# Nanobody design against nitrogen fixation protein NifT

NifT is a small protein rich in both positive and negative charges, with nonpolar side chains scattered among them. A binder has to cover enough of this mixed surface to hold on, while compensating any charged group that it strips of water. The binder here is a nanobody (VHH) of 119 residues.

Target sequence: MAKVMLTQRGEEIKFYIAKKDMEEVIESVEIDGETYGGEVLLKNGDRWYFDPIPKKFPADVVAKRVGE

Starting nanobody: QVQLVESGGGLVQAGGSLRLSCAASGSISSFYTMGWYRQAPGKQRELVATIEDDDDTDYADSVKGRFTISRDNAKNTVYLQMNSLKPEDTAVYYCRHTQITSGDILKYWGQGTQVTVSS

This is the structural model for those sequences.
């Protein structure tokens, strides 16, 4: 599991992965409503998962990389 | 704030072993990750190994099977056991502590410890 911070910058949601020191942009997310999360596709092509949270940014989540 | 002190570097022949230590002190949050990076002359700093608070670890491909990251919770200390060292492992090794708290990303680096592997 990885520590991830979600932040909103304009219309983009940033996905910062602490252990990699990498900031990515979310391309799409499984659940986007009053809650936000589930499977996430990053613009770099990587897929992650985190349990949905209330849609409020910034937010800290624990995420796991999904297989190919 | 967090202070990081690395130790254990030195000169070693190829095939040898070293154990690096990184002692962390100060205001440490419960939502953090620690790891080791290295930088060889003329190259960019690269990730070597990480450890999460649930003991989940990751390694760079170039060190898998040779390096092991571990921690001692009682001492707030992270270790890097480096076995089967190669001249290509020569670099300054940096301890890294990253906290995520209240929407902030706090990044801390040690001053580095030199590892030199002679052929």
């Amino acid at each position: 599991m990885a520590k991830v911070m979600l932040t909103q910058r304009g219309e983009e949601i940033k996905f910062y992965i602490a252990k990699k020191d990498m900031e990515e942009v979310i391309e799409s997310v499984e659940i986007d409503g009053e809650t936000y999360g589930g499977e996430v596709l990053l613009k770099n092509g990587d897929r992650w998962y985190f349990d949905p949270i209330p849609k409020k940014f910034p937010a800290d989540v624990v995420a796991k990389r999904v297989g190919e | 704030q967090v202070q990081l002190v690395e130790s254990g570097g030195g000169l070693v022949q190829a095939g040898g072993s070293l154990r690096l230590s990184c002692a962390a002190s100060g205001s440490i949050s419960s939502f953090y990750t620690m790891g080791w990076y290295r930088q060889a002359p003329g190259k960019q700093r690269e990730l070597v190994a990480t450890i999460e608070d649930d003991d989940d670890t990751d390694y760079a491909d170039s060190v898998k099977g040779r390096f092991t990251i571990s921690r001692d919770n009682a001492k707030n200390t992270v270790y890097l056991q480096m076995n089967s060292l190669k001249p290509e492992d020569t670099a300054v090794y940096y301890c890294r502590h990253t906290q995520i708290t209240s929407g902030d990303i706090l990044k801390y680096w040690g001053q580095g410890t030199q590892v030199t592997v002679s052929s």

All structures and binding outcomes below come from a model, and none is a measurement. Residues are numbered sequentially along each chain, not by an antibody scheme. Every mutation is in the binder, and each variant is built from and compared with the reference, the best design so far. The first reference is the starting nanobody, which the model cannot place reliably on the target.

Variant 1. With tyrosine 32 to phenylalanine and threonine 33 to aspartate in CDR1, plus isoleucine 100 to threonine in CDR3, the predicted interaction with the target is about the same. The mutations remove a hydroxyl, add a negative charge and make position 100 more polar. The binding orientation stays uncertain, so no contacts can be assigned, and the reference stands.

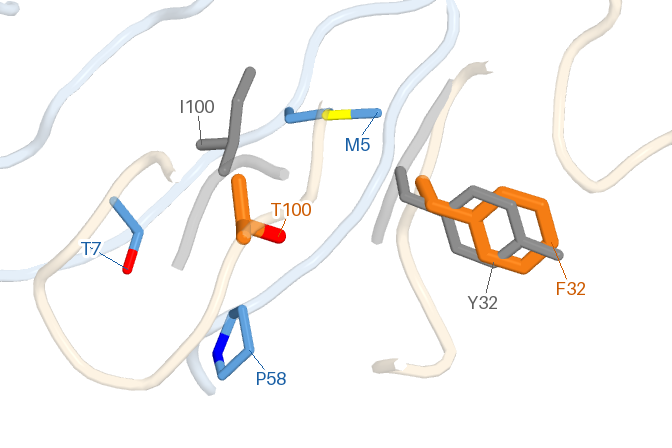
Isoleucine 100 to threonine and tyrosine 32 to phenylalanine near target Met5, Thr7 and Pro58, with the old binder laid onto the new pose, old side chains gray, new ones orange and target residues blue. These views use one predicted model apiece and draw its polar contacts as dashes; the text follows the consensus of the predictions, so the two can differ.

Variant 2. When threonine 50 to aspartate (CDR2), isoleucine 100 to tyrosine and threonine 101 to asparagine (both CDR3) are introduced into the reference, predicted binding is weakened. Neither design settles into a dependable pose, so contacts cannot show whether the new charge, ring or amide is responsible. The mutations are dropped.

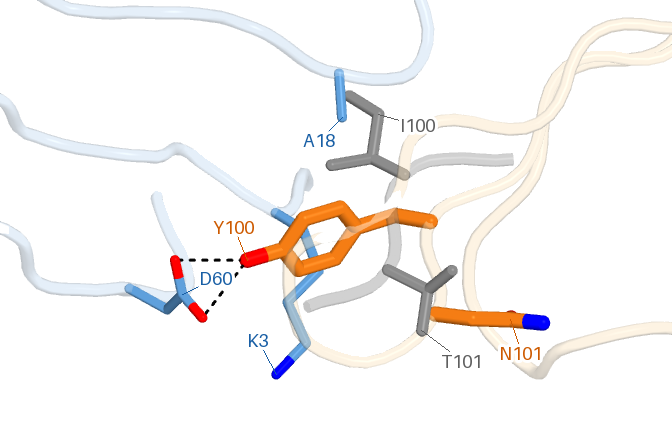
Isoleucine 100 to tyrosine and threonine 101 to asparagine near target Lys3, Ala18 and Asp60, with the old binder laid onto the new pose.

Variant 3. Modelling threonine 50 to serine with threonine 101 to arginine suggests essentially unchanged binding. A pose does emerge, in which the binder's Ser50, one methyl group smaller than threonine, rests against target Lys19. Arg101 finds no lasting partner. The starting nanobody remains the reference.

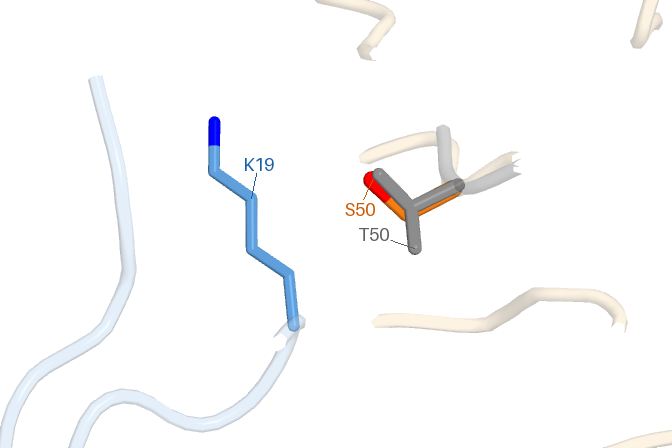
Threonine 50 to serine beside target Lys19.

Variant 4. For threonine 33 to methionine in CDR1, with glycine 103 to serine and lysine 107 to aspartate in CDR3, predicted binding is lower. The set lengthens one side chain, removes a flexible glycine and reverses a charge. With no trustworthy pose before or after, the loss has no structural explanation, and the set is discarded.

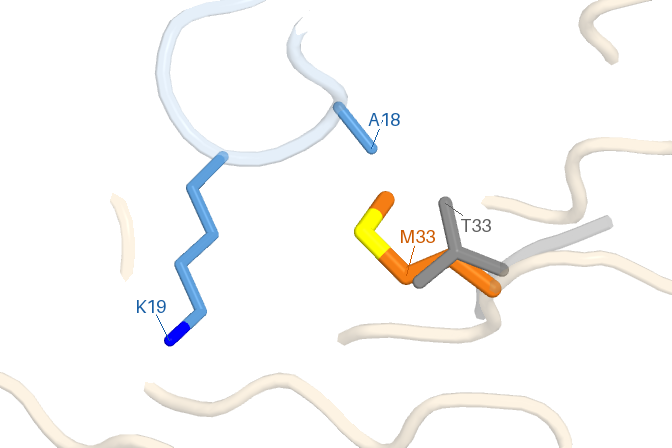
Threonine 33 to methionine near target Ala18 and Lys19, with the old binder laid onto the new pose.

Variant 5. The variant combining threonine 50 to serine with arginine 96 to asparagine and isoleucine 105 to alanine in CDR3 is predicted to bind far more avidly than the reference. The binder now has a defined pose. Ser50 lies against target Lys19 and hydrogen-bonds to its backbone, Ala105 packs against target Tyr16, and Asn96 makes no persistent contact. Smaller side chains may let the surfaces approach, and losing arginine's charge may suit a site bearing lysines. No single mutation can take the credit, and Ser50 brought no gain in variant 3. This becomes the reference.

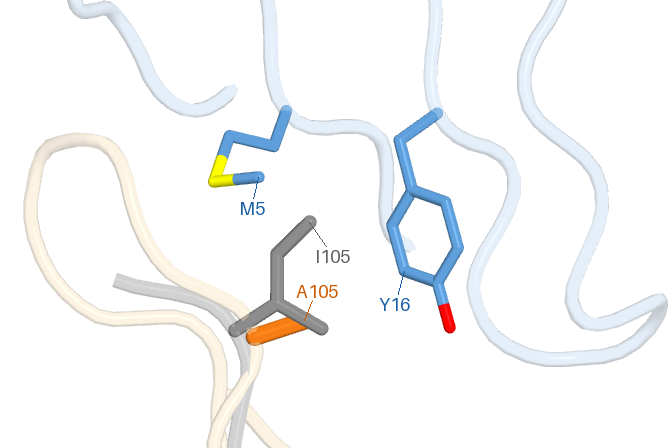
Isoleucine 105 to alanine near target Met5 and Tyr16.

Variant 6. The computed verdict on glutamate 52 to glutamine in CDR2 is much worse binding. Glu52 forms a salt bridge with target Lys3, hydrogen-bonds to its backbone and touches Lys19. Gln52 keeps the latter two contacts and adds others at target Met1 and Ala2, but a neutral amide cannot form the salt bridge. The binder's Phe31 also leaves target Val61 and Val62, and its Asp54 loses a hydrogen bond to Met1. The charge appears to matter more than the added contacts, and Glu52 stays.

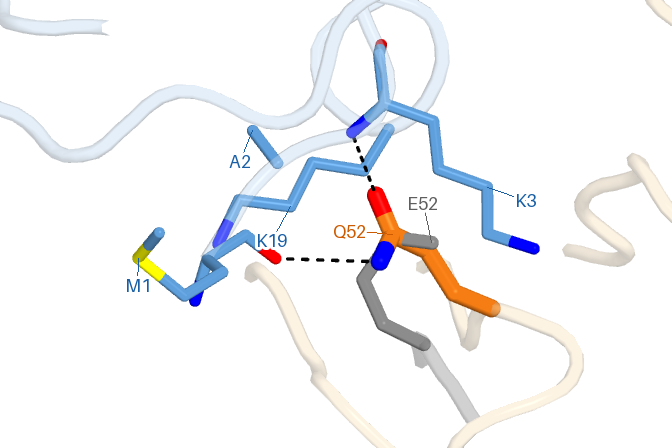
Glutamate 52 to glutamine among target Met1, Ala2, Lys3 and Lys19.

Variant 7. In the variant with serine 50 to leucine and aspartate 53 to phenylalanine, both in CDR2, the modelled interaction is greatly weakened. Leucine has no hydroxyl to offer the backbone of target Lys19, and phenylalanine cannot replace the salt bridge from Asp53 to target Lys3. The pose becomes unreliable. Either bulky, nonpolar replacement could be responsible, and neither is kept.

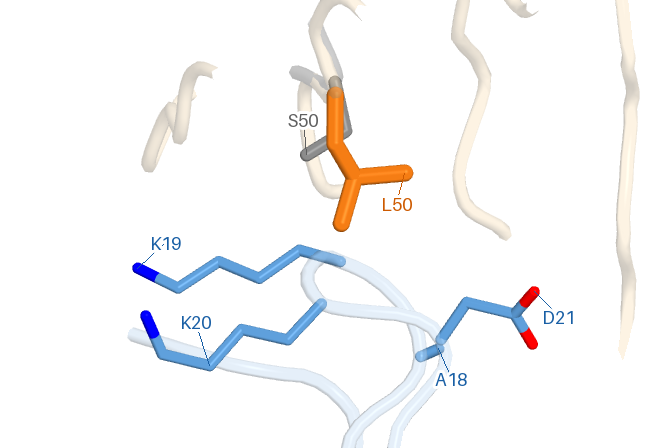
Serine 50 to leucine near target Ala18, Lys19, Lys20 and Asp21, with the variant laid onto the earlier pose.

Variant 8. When aspartate 53 to tyrosine and aspartate 58 to glutamate enter CDR2, predicted binding falls steeply. In the reference, Asp53 pairs with target Lys3, while Asp58 lies against target Lys19 and Lys20 and forms a salt bridge with Lys20. The variant has no dependable pose and is rejected. Removing the charge at 53 is a plausible cause, though the longer acid at 58 may also fit badly.

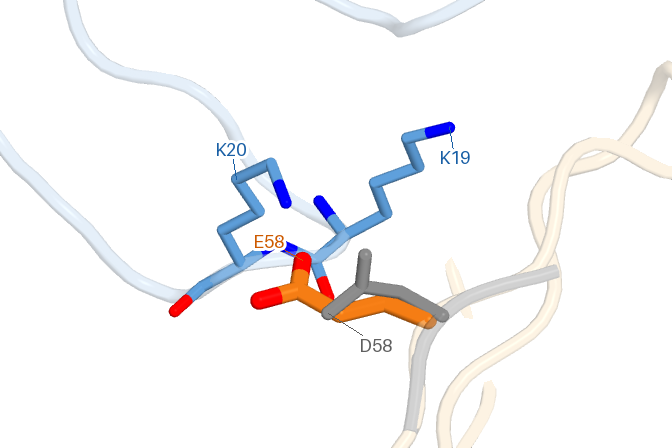
Aspartate 58 to glutamate near target Lys19 and Lys20, with the variant laid onto the earlier pose.

Variant 9. Modelling serine 50 to threonine, aspartate 56 to glutamate (CDR2) and isoleucine 100 to threonine suggests poorer binding. Thr50 retains serine's contacts. Glu56 keeps the salt bridge to target Lys19 but loses the hydrogen bond to the Met1 backbone. Thr100 still touches target Met5 and Asp60, trades Lys3 for Pro58 and hydrogen-bonds to Asp60. The pose shifts, breaking the binder's Glu52 salt bridge and the hydrogen bond from its framework Tyr37 to target Asp21. The new contacts apparently fail to compensate, and the reference stands.

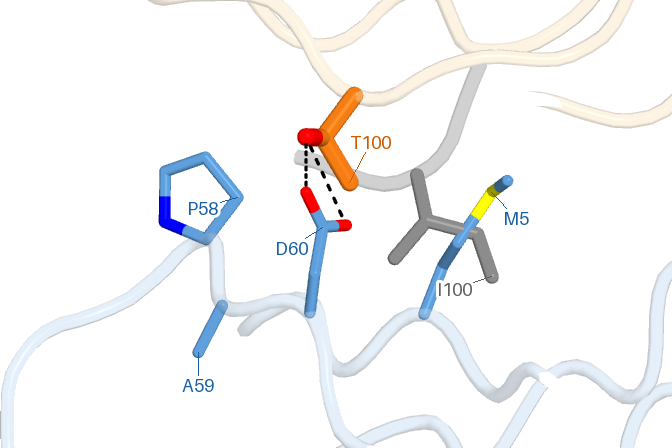
Isoleucine 100 to threonine near target Met5, Pro58, Ala59 and Asp60, with the old binder laid onto the new pose.

Variant 10. For threonine 101 to tyrosine with aspartate 104 to leucine, both in CDR3, predicted binding is higher. The contacts do not explain this. Position 101 has no stable partner in either design, position 104 only grazes target Met5 in both, and the binder's Ile100 loses its contact with target Asp60. Both mutations are carried into the new reference.

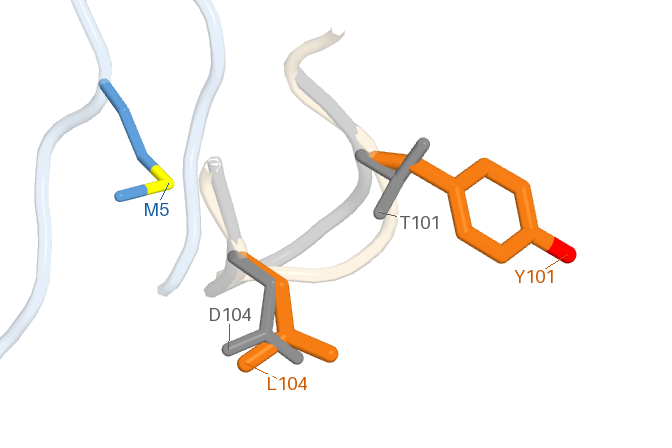
Aspartate 104 to leucine and threonine 101 to tyrosine, shown with target Met5.

Variant 11. The glutamate 52 to aspartate variant is expected to bind far less avidly than the reference. The charge survives, but Asp52 is one methylene shorter and only brushes target Lys3, giving up the salt bridge, backbone hydrogen bond and contact with Lys19. The binder's Asp54 picks up a salt bridge to Lys3, but its Phe31 again leaves target Val61 and Val62. Together with variant 6, this suggests that position 52 needs both charge and reach, and glutamate stays.

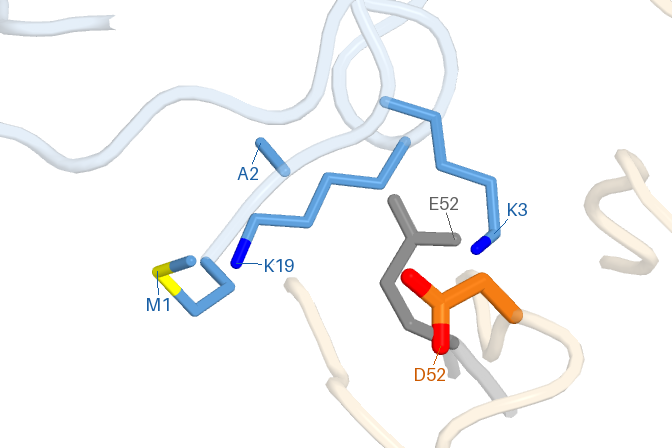
Glutamate 52 to aspartate among target Met1, Ala2, Lys3 and Lys19.

Variant 12. For aspartate 56 to methionine, the computed verdict is much worse binding. Asp56 links two parts of the target through a hydrogen bond to the Met1 backbone and a salt bridge to Lys19. Methionine's uncharged thioether is a poor substitute for either, which probably explains why the model can no longer place the binder with confidence. Asp56 is retained.

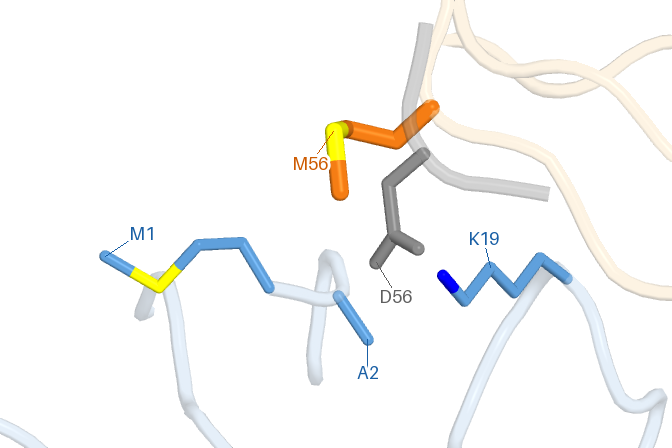
Aspartate 56 to methionine near target Met1, Ala2 and Lys19.

Variant 13. With aspartate 58 to arginine and, in CDR3, serine 102 to alanine, the predicted interaction is severely weakened. Arginine puts a positive charge where Asp58 paired with target Lys20 and lay against Lys19, and no reliable pose remains. Ser102 had only a glancing contact with target Pro58, so charge repulsion is the likelier cause, although the mutations are not tested separately. Both are dropped.

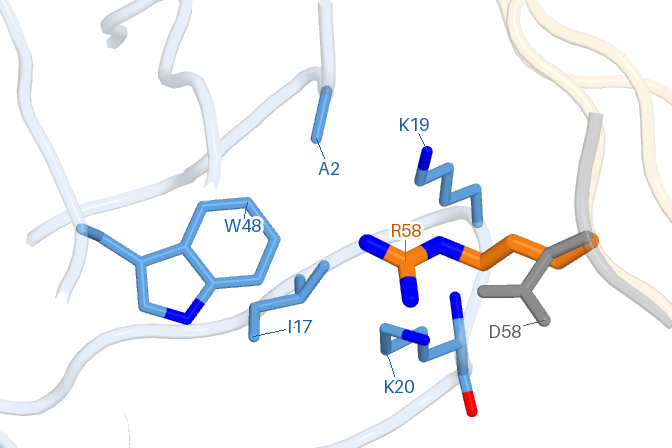
Aspartate 58 to arginine near target Ile17, Lys19 and Lys20, with the variant laid onto the earlier pose.

Variant 14. When serine 50 to threonine and glutamate 52 to glutamine are introduced together, predicted binding is greatly weakened. Thr50 preserves the contacts with target Lys19. Gln52 adds a hydrogen bond to the target's Met1 backbone but loses the Lys3 salt bridge, and the binder's Phe31 again parts from target Val61 and Val62. The resemblance to variant 6 points to the glutamine, and the reference is unchanged.

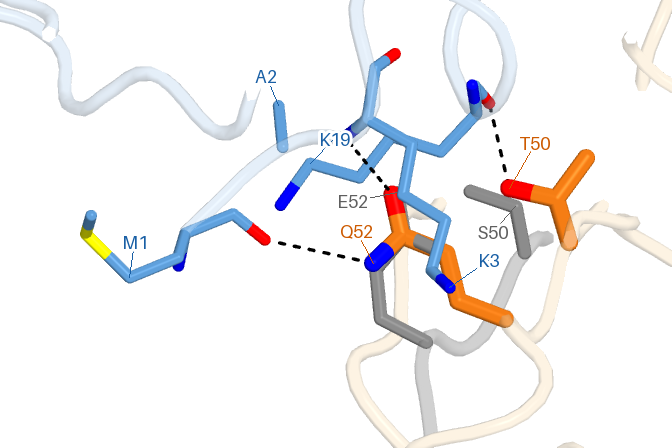
Glutamate 52 to glutamine and serine 50 to threonine near target Met1, Ala2, Lys3 and Lys19.

Variant 15. Modelling tyrosine 32 to phenylalanine, threonine 33 to arginine and lysine 107 to arginine suggests far poorer binding. In the reference, Tyr32 makes a backbone hydrogen bond with target Lys3, Thr33 packs against target Ala18, and Lys107 hydrogen-bonds to target Tyr16 and pairs with Asp21. The variant's pose is uncertain. A long, positive side chain at 33 may crowd Ala18 and repel the neighbouring lysines, but the other mutations could contribute. None is kept.

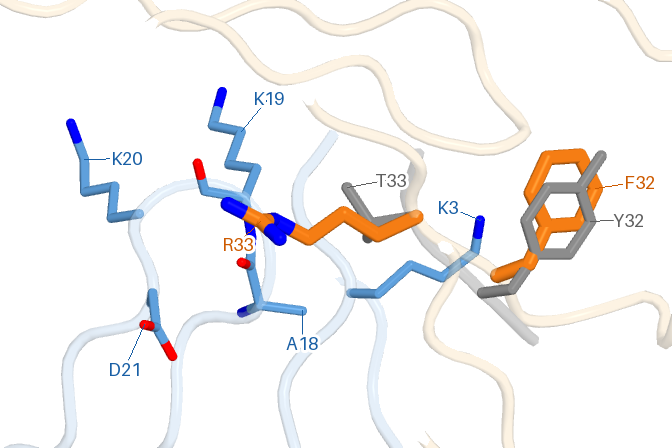
Threonine 33 to arginine and tyrosine 32 to phenylalanine near target Lys3, Ala18 and Lys19, with the variant laid onto the earlier pose.

Variant 16. For aspartate 54 to tyrosine in CDR2, predicted binding is much lower. Asp54 hydrogen-bonds to the backbone of target Met1, whereas Tyr54 holds no consistent contact. The binder's Glu52 gains a hydrogen bond to the target's Lys19 backbone but loses its Lys3 salt bridge, and Phe31 comes away from target Val61 and Val62. The small acid seems to help position its neighbours, and it stays.

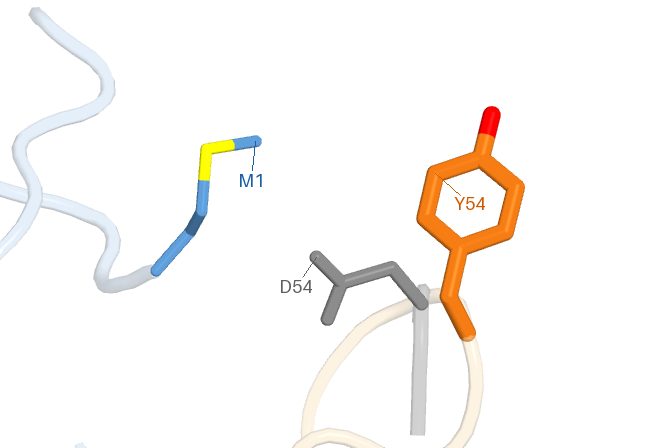
Aspartate 54 to tyrosine beside target Met1.

Variant 17. The isoleucine 100 to leucine variant is predicted to bind more avidly than the reference. Ile100 packs against target Lys3, Val4 and Met5, and Leu100 keeps all three while also reaching Tyr16 and Ala18. Leucine branches one carbon farther from the backbone, which probably fits this largely nonpolar patch better. This becomes the reference.

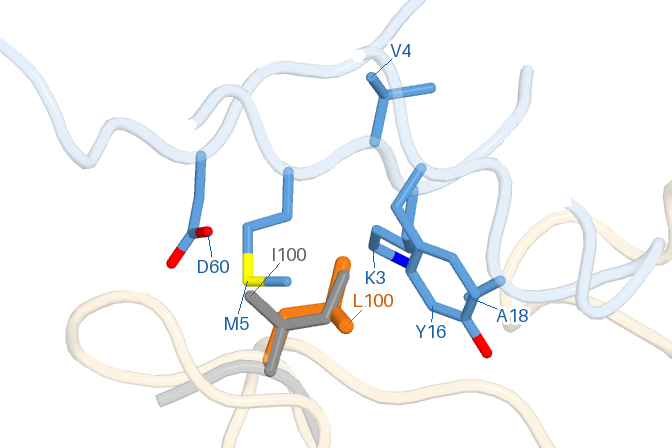
Isoleucine 100 to leucine among target Lys3, Val4, Met5, Tyr16 and Ala18.

Variant 18. The computed verdict on serine 30 to asparagine (CDR1), serine 50 to aspartate and leucine 100 to isoleucine is much worse binding. Ser30 only skims target Lys3, while Ser50 hydrogen-bonds to the Lys19 backbone and Leu100 covers the nonpolar patch. No dependable pose survives. Earlier references keep their pose with Ile100, so suspicion falls mainly on Asp50, whose carboxylate may be poorly accommodated against the target backbone. The mutations are dropped.

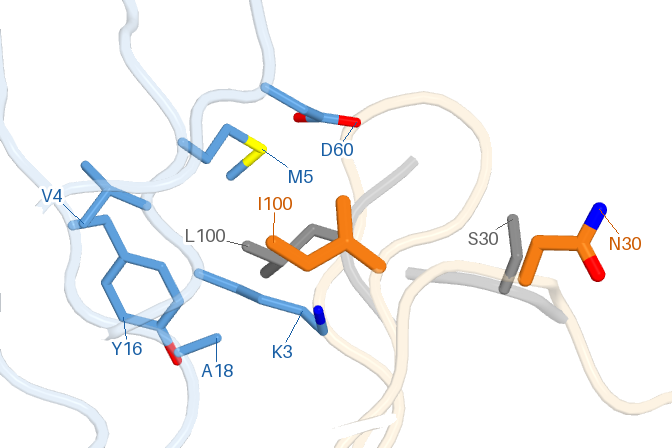
Leucine 100 to isoleucine and serine 30 to asparagine near target Lys3, Met5, Tyr16 and Ala18.

The best design overall is variant 17, which has a confidently modelled interface and is predicted to bind far better than the starting nanobody. It carries Ser50, Asn96 and Ala105 from variant 5, Tyr101 and Leu104 from variant 10, and Leu100.

Final nanobody: QVQLVESGGGLVQAGGSLRLSCAASGSISSFYTMGWYRQAPGKQRELVASIEDDDDTDYADSVKGRFTISRDNAKNTVYLQMNSLKPEDTAVYYCNHTQLYSGLALKYWGQGTQVTVSS

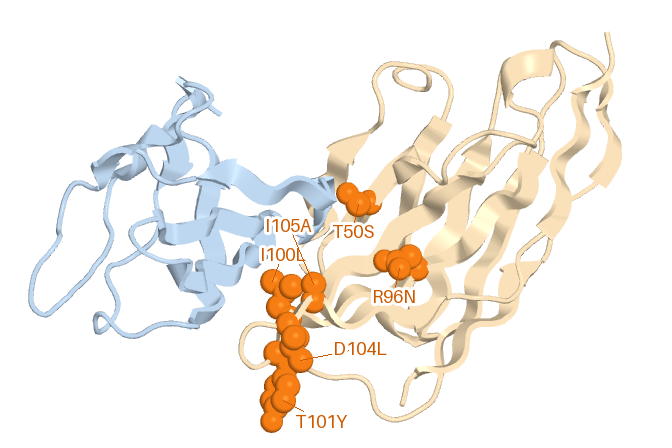
The final complex, with the target pale blue, the binder pale orange and the side chains that differ from the start as orange spheres.

Against NifT, the predictions favor an acidic CDR2 facing the target's N-terminus and lysines. The binder's Glu52 and Asp53 pair with target Lys3, Asp56 with Lys19 and Asp58 with Lys20, while Asp54 and Asp56 hydrogen-bond to the Met1 backbone. Single mutations support glutamate at 52 and aspartate at 54 and 56; the evidence at 53 and 58 comes from combinations. Position 50 suits a small hydroxyl side chain, with serine preserved in the best design and threonine making the same contacts.

Around these charges, the predictions favor close nonpolar packing, with the binder's Leu100 against target Val4, Met5, Tyr16 and Ala18, Ala105 against Tyr16, and Phe31 against Val61 and Val62. The binder's Thr33 and framework Leu47 rest on the short helical stretch from target Ala18 to Lys20, and its Tyr37 and Lys107 engage target Asp21. The changes to avoid are neutralizing, reversing or resizing the CDR2 acids and, more tentatively, placing bulk or charge at positions 33 and 50.